A surface that mixes exposed hydrocarbon with charged side chains poses two problems for a binder, which must cover the nonpolar groups while compensating any polar ones it strips of water. The site on this thioredoxin domain-containing protein from Rhodocyclales was such a surface, with aromatic and aliphatic residues lying among histidines, glutamates and an arginine. A 63-residue minibinder faced it with two helices.

Target sequence: MSLRPNVSNAEESPLSEEFLVICLCAEWCGICRDYRAGFDGLASQFPDTRFCWVDIEDQADDLGEVDVENFPTMLIRRHQLVLFFGAILPHQSHLRMLIEAFREQTPAESLAYANSNPERRGWQENQELCRLGMIK

Starting binder: PSALERYERLSRFYRAMYRDYLAMMAQAGGEDAAQIDRIGRIMSSVVEDSLKMLEPEIAEEAQ

The predicted pose of the binder on its target:
């Protein structure tokens, strides 16, 4: 029998694992390797946010039809709500500011933002984007 | 933080991000510069839409 950590009280931080940040990269990409340390360092600054590094070749089946043309590519979700999917420049400060901006949104603001144009609405219909990084 | 504080911080980030894009495009040249510009446009859209979302909140805070 697997003993799982129990929630010790109902007042656990509402932000605990509320946000998921996935970096989609490839091990053969030098820019990716140079970026990894900064990405991991950001994780320590946002303990209420889960950070995942995904190698697109290792997780090709989970990506399905998702097209990753540039590295690094970020996927940022609030629970199942996709807030960002796209390439970014390999600057830690750009990702930090993006995460800060999304974390400051209320749930209602995040919902409105995620549906504010056709591209973002399309992300919500993409099951691979909504499920990637989920614990199986 | 207030909507005005969020707006001002995001505006400063936008200006800094733009300088980063210009520097990278200047170093890259050619097709690499065009790719950097396309990536920058994605990020600019995020920032601009986020700023627009905050504008009515700022007006409410002023009341």
């Amino acid at each position: 029998m697997s003993l799982r950590p129990n929630v010790s009280n109902a007042e656990e931080s509402p932000l605990s694992e509320e946000f998921l940040v996935i970096c989609l990269c490839a091990e053969w990409c030098g820019i990716c390797r140079d970026y990894r340390a900064g990405f991991d360092g950001l994780a320590s600054q946002f303990p209420d946010t889960r950070f995942c590094w995904v190698d697109i070749e290792d997780q090709a089946d989970d990506l399905g039809e998702v097209d990753v043309e540039n590295f690094p590519t970020m996927l940022i979700r609030r629970h199942q709500l996709v807030l960002f999917f796209g390439a970014i420049l390999p600057h830690q400060s750009h990702l930090r500011m993006l995460i800060e901006a999304f974390r400051e949104q209320t749930p209602a603001e995040s919902l409105a933002y995620a549906n504010s144009n056709p591209e973002r609405r399309g992300w919500q219909e993409n099951q691979e984007l909504c499920r990637l990084g989920m614990i199986k | 933080p207030s909507a005005l504080e969020r707006y001002e911080r995001l505006s400063r980030f936008y200006r800094a991000m733009y300088r980063d894009y210009l520097a990278m495009m200047a170093q890259a040249g050619g097709e690499d510069a065009a790719q950097i510009d396309r990536i920058g446009r994605i990020m600019s859209s995020v920032v601009e839409d986020s700023l627009k979302m905050l504008e009515p909140e700022i007006a409410e805070e002023a009341q």

All structures and effects on binding described here were computed rather than measured. Each variant was compared with the reference, the best design up to that point, beginning with the starting binder.

The variant combining Met24 to Asn and Met53 to Ser was predicted to bind far less strongly. In the reference, binder Met24 on the first helix lay against target Leu89 and Pro90, and Met53 on the second against target Gln105 and Glu109. Shorter, polar side chains may have covered both patches poorly, but the variant could not be placed reliably, and neither change could be blamed alone.

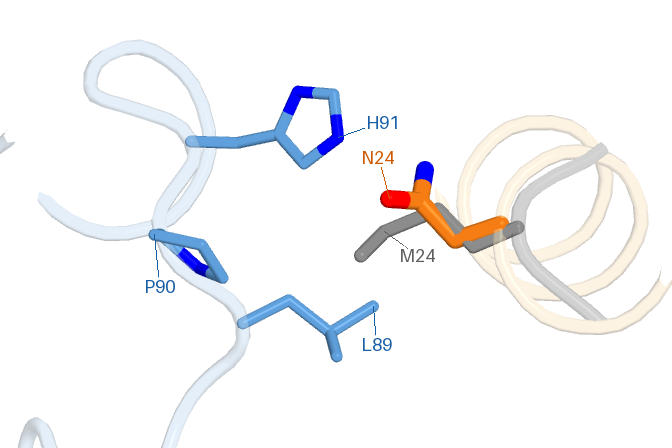
Met24 to Asn, laid onto the reference pose, with the old side chain gray, the new one orange and target Leu89, Pro90 and His91 blue. Only one of the repeated predictions is pictured each time, with dashes for its possible hydrogen bonds; a bond that most other predictions lack is treated as absent in the text.

Modelling Glu57 to Lys suggested better binding to the target. The glutamate, on the binder's second helix, had held a negative charge close to target Glu109, whereas lysine rested against that residue and formed a salt bridge. A likely repulsion had become an attraction, and this variant became the reference.

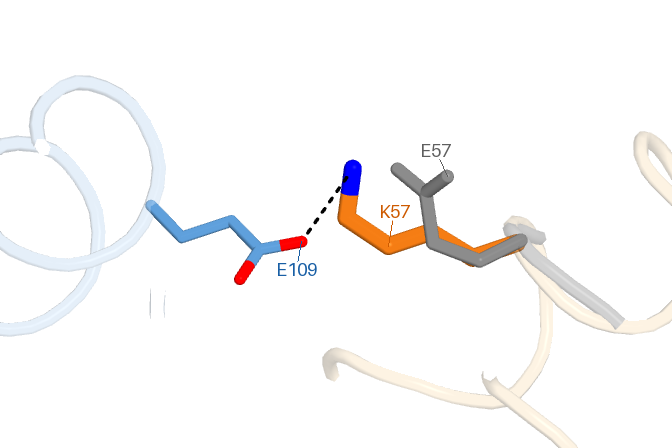
Glu57 to Lys beside target Glu109.

With Asp20 to Leu, the predicted affinity fell far below that of the reference. From the first helix, the aspartate had hydrogen-bonded to target His91 and His94. Leucine only grazed His94, and the binder shifted, losing two contacts elsewhere. The histidines appeared to need a polar partner, which hydrocarbon of similar size could not supply.

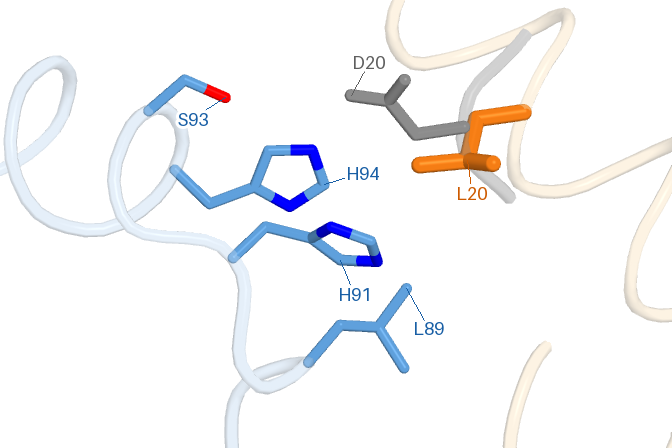
Asp20 to Leu with target Leu89, His91, Ser93 and His94.

Once Asp49 to Ile was introduced, the modelled interaction weakened greatly. This second-helix aspartate had formed a salt bridge with target Arg120, while isoleucine leaned on target Tyr113 instead. The bridge from binder Arg6 to target Glu109 also disappeared. New contacts here and elsewhere apparently could not make up the loss.

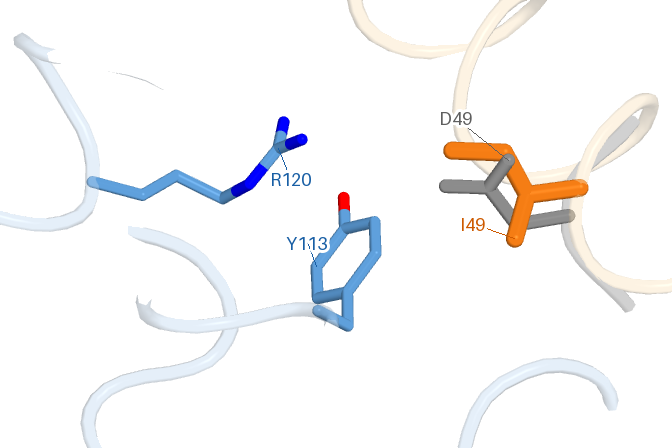
Asp49 to Ile near target Tyr113 and Arg120, with the old binder laid onto the new pose.

The interface after Phe13 to Asp was computed to be about as stable as before. The first-helix ring had touched target His94 and Met97; aspartate kept the Met97 contact but sat near the like charge of target Glu100. Several neighbouring contacts rearranged, without clearly explaining why so drastic a change was tolerated. The reference was kept.

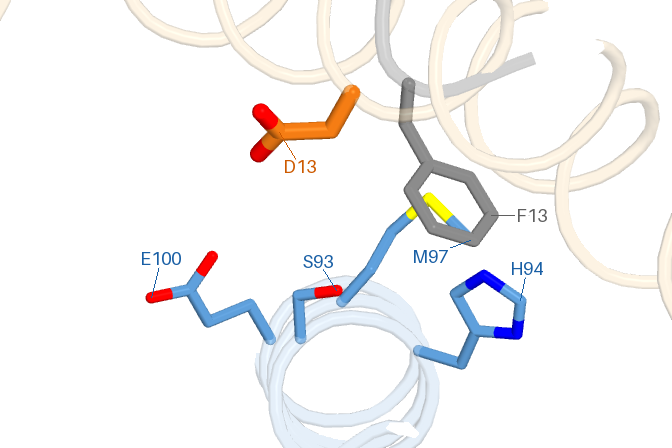
Phe13 to Asp with target Ser93, His94, Met97 and Glu100.

The Arg6 to Leu variant was expected to bind much less strongly. Early in the first helix, arginine had lain along target Glu104 and paired with target Glu109. Leucine preserved only the first contact, and binder Lys57 also lost its packing against Glu109. This acidic patch seemed to prefer a long, positively charged partner.

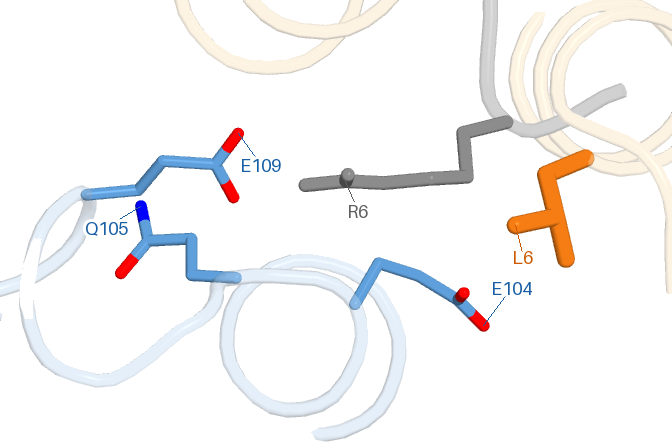
Arg6 to Leu with target Glu104, Gln105 and Glu109.

Calculations on Ile36 to Met suggested essentially unchanged binding. Both side chains reached from the second helix to target Leu89, so this loop residue apparently accepted either a branched or a flexible nonpolar neighbour. Isoleucine stayed in the reference.

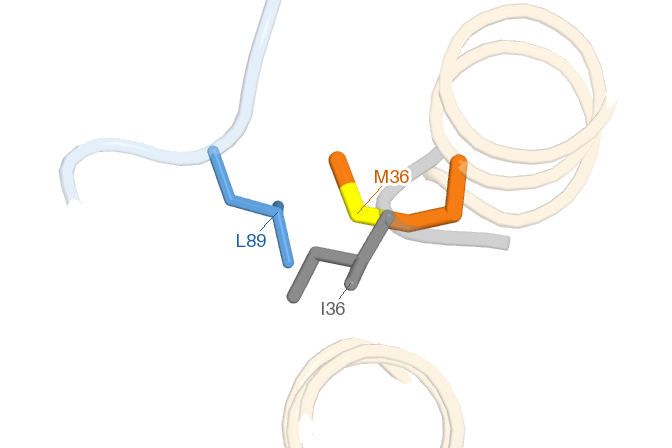
Ile36 to Met beside target Leu89.

For Asp49 to Glu, the computed affinity was sharply lowered. Glutamate retained the salt bridge to target Arg120 but packed against target Tyr113 instead, while binder Arg6 and Arg9 lost their bridges to target Glu109 and Glu104, respectively. Since isoleucine had also fared badly, position 49 seemed to require aspartate's short reach as well as its charge.

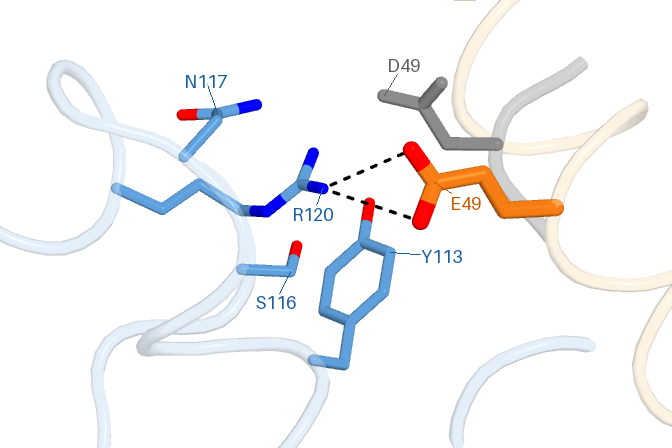
Asp49 to Glu with target Tyr113, Ser116, Asn117 and Arg120.

When Lys57 to Ala was introduced, the predicted interaction persisted almost unaltered. Alanine gave up the salt bridge to target Glu109 and made no lasting contact of its own. The earlier gain at this position therefore probably owed more to removing the glutamate than to forming an ion pair. The reference kept its lysine.

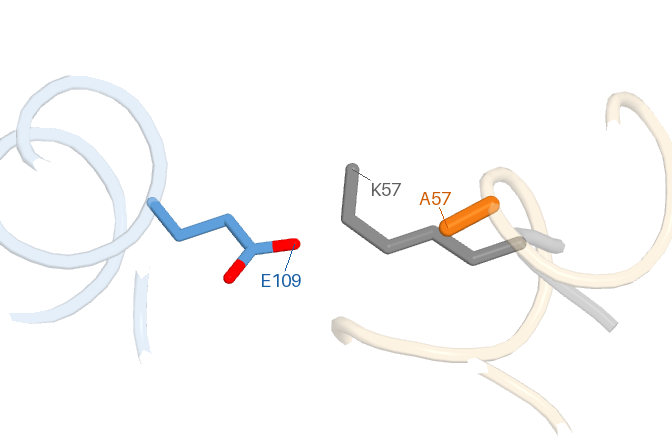
Lys57 to Ala beside target Glu109.

After Arg9 to Ile together with Ile39 to Leu, the modelled interface was far less stable. Arg9, on the first helix, had touched target Met97 and paired with Glu104, and isoleucine did neither. Ile39, on the second, had nestled among target Asn70, Ala87, Ile88 and Leu89, of which leucine reached only Ala87. Either loss, or both, could have been responsible.

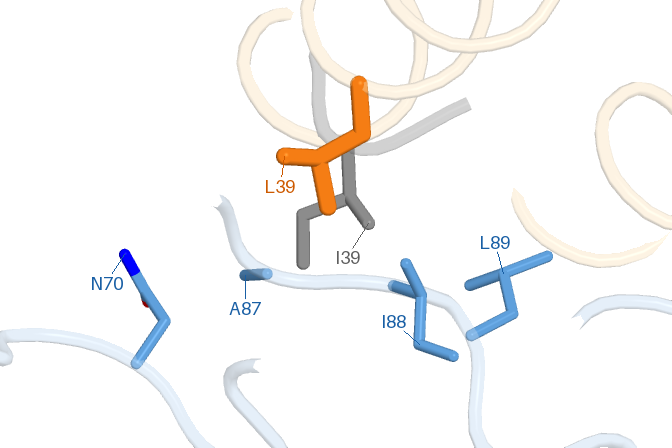
Ile39 to Leu with target Asn70, Ala87, Ile88 and Leu89.

The variant pairing Pro1 to Arg with Ile39 to Leu was predicted to bind about as strongly as the reference, and was not carried forward. The binder's first residue lost contact with target Glu104, and in a shifted pose Leu39 met target His94 and Leu98. Leucine could thus be accommodated, suggesting that the preceding loss depended on Ile9, alone or in combination.

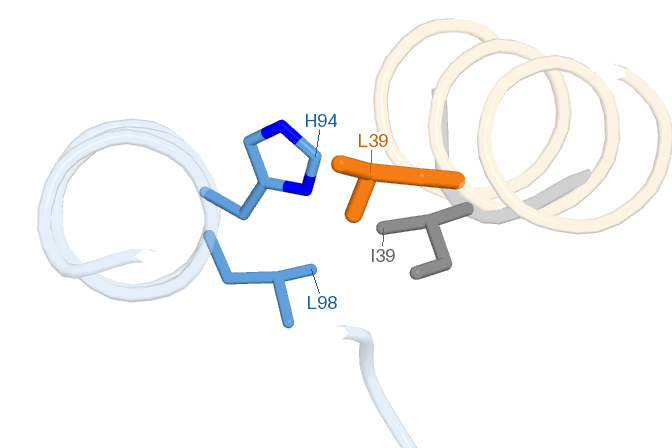
Ile39 to Leu near target His94 and Leu98, with the old binder laid onto the new pose.

Modelling Phe13 to Asp together with Ser50 to Leu pointed to better binding. Asp13 again touched target Met97 and lay near Glu100. On the second helix, Ser50 had scarcely reached target Tyr113, whereas leucine settled against both that ring and target Phe102. Because Asp13 alone had been neutral, the gain most likely came from covering these aromatic residues. Both changes entered the reference.

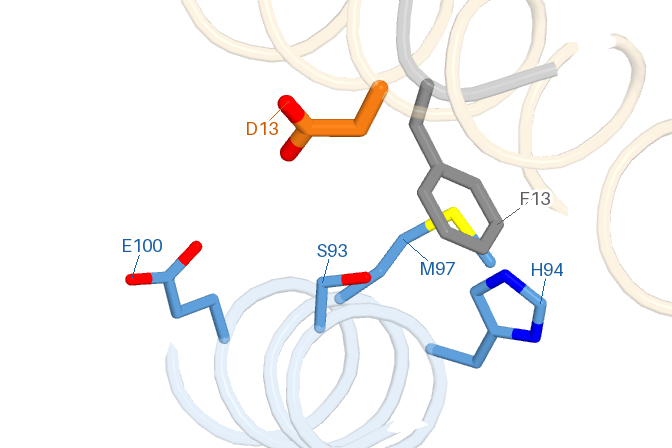
Phe13 to Asp in the double variant, with target Ser93, His94, Met97 and Glu100.

With Arg9 to His, the expected affinity was neither appreciably raised nor lowered. Arginine had bridged target Glu100 and Glu104, and histidine found no steady partner. These ion pairs apparently contributed little in this background, perhaps because water competed well for the charges. Arginine was retained.

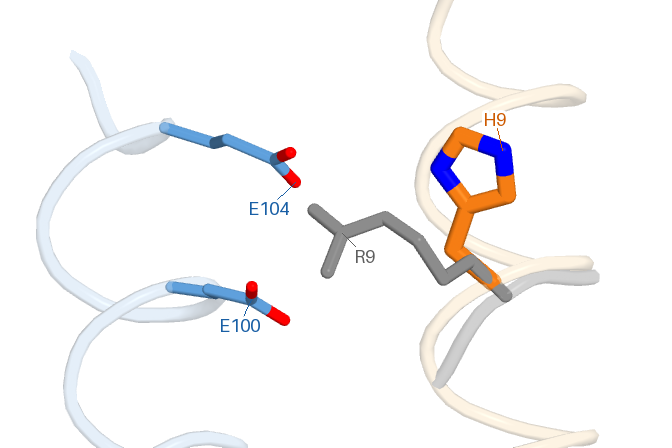
Arg9 to His with target Glu100 and Glu104.

Once Ile42 to Phe was introduced, the computed interaction strengthened. In the reference, this second-helix isoleucine had no persistent contact with the target. The larger ring reached target Phe84, on a strand, and Trp123, on a helix, plausibly burying aromatic surface that had been left open. This variant became the reference.

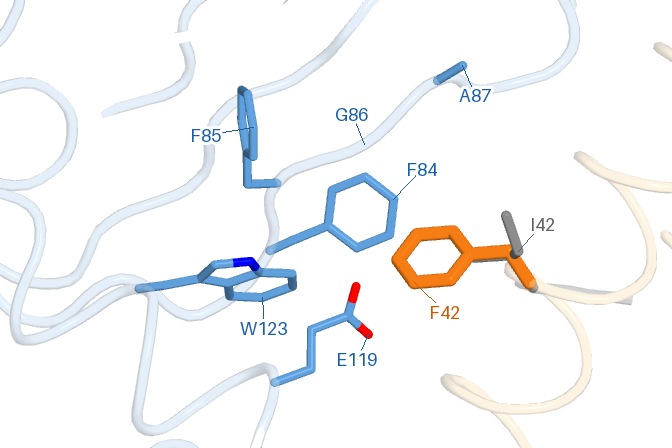
Ile42 to Phe with target residues including Phe84, Glu119 and Trp123.

The interface after Arg6 to Tyr was predicted to be less stable. Tyrosine lay against target Ala101 and Glu104 and hydrogen-bonded to the Ala101 backbone, but gave up the salt bridge to Glu109. As with leucine, loss of the positive charge was a plausible cause, although that particular bridge had vanished harmlessly in the single Asp13 variant.

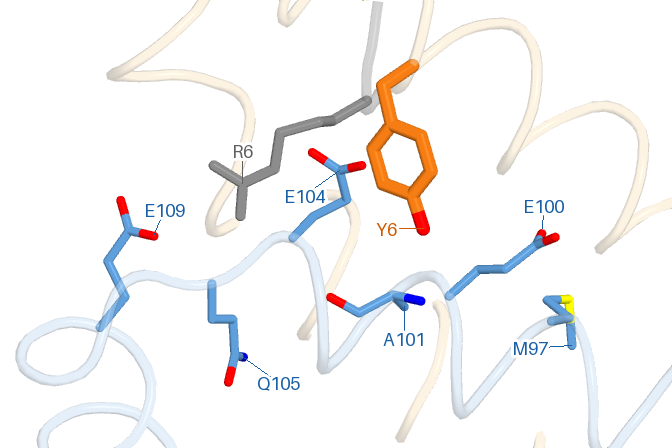
Arg6 to Tyr with target residues including Ala101, Glu104 and Glu109.

The Glu31 to Ala variant was computed to bind about as strongly as the reference. Neither side chain at this second-helix position engaged the target consistently, which probably explained the indifference. The change was not kept.

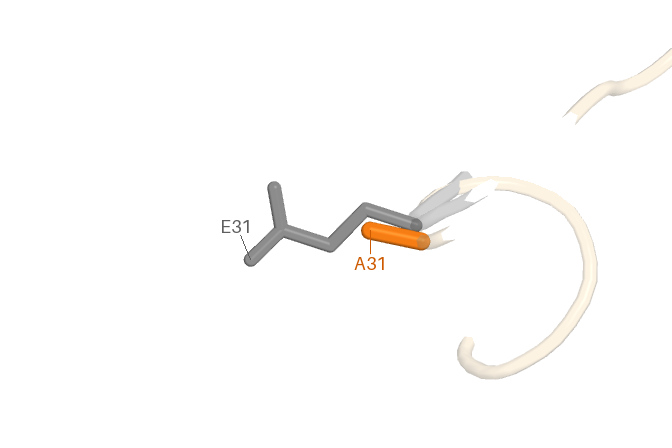
Glu31 to Ala, with no target residue close enough to be drawn.

The best design overall carried Phe13 to Asp, Ile42 to Phe, Ser50 to Leu and Glu57 to Lys, and its predicted binding was far better than that of the starting binder.

Final binder: PSALERYERLSRDYRAMYRDYLAMMAQAGGEDAAQIDRIGRFMSSVVEDLLKMLEPKIAEEAQ

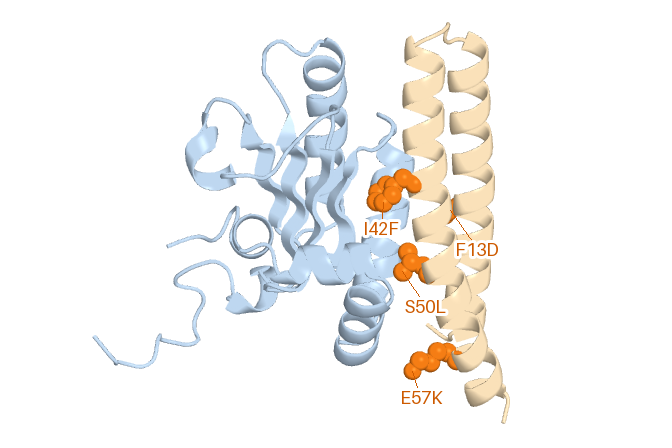
The final complex, with the target pale blue, the binder pale orange and the side chains that differ from the start as orange spheres.

For this target, the predictions favored nonpolar coverage of the aromatic residues, with a ring at binder position 42 against target Phe84 and Trp123 and a leucine at 50 against target Phe102 and Tyr113. Nonpolar side chains at binder positions 24, 36 and 39 covered the region around target Leu89, although their separate contributions were not established.

Three polar binder residues were preferred to every replacement tried: Arg6 beside target Glu104 and Glu109, Asp20 at target His91 and His94, and Asp49 at target Arg120. Binder positions 13 and 31 were more forgiving, and position 9 accepted histidine. The predictions favored lysine or alanine at 57 over an acid facing target Glu109, and argued against removing the charge at 6, 20 or 49, or lengthening Asp49 by even one methylene group.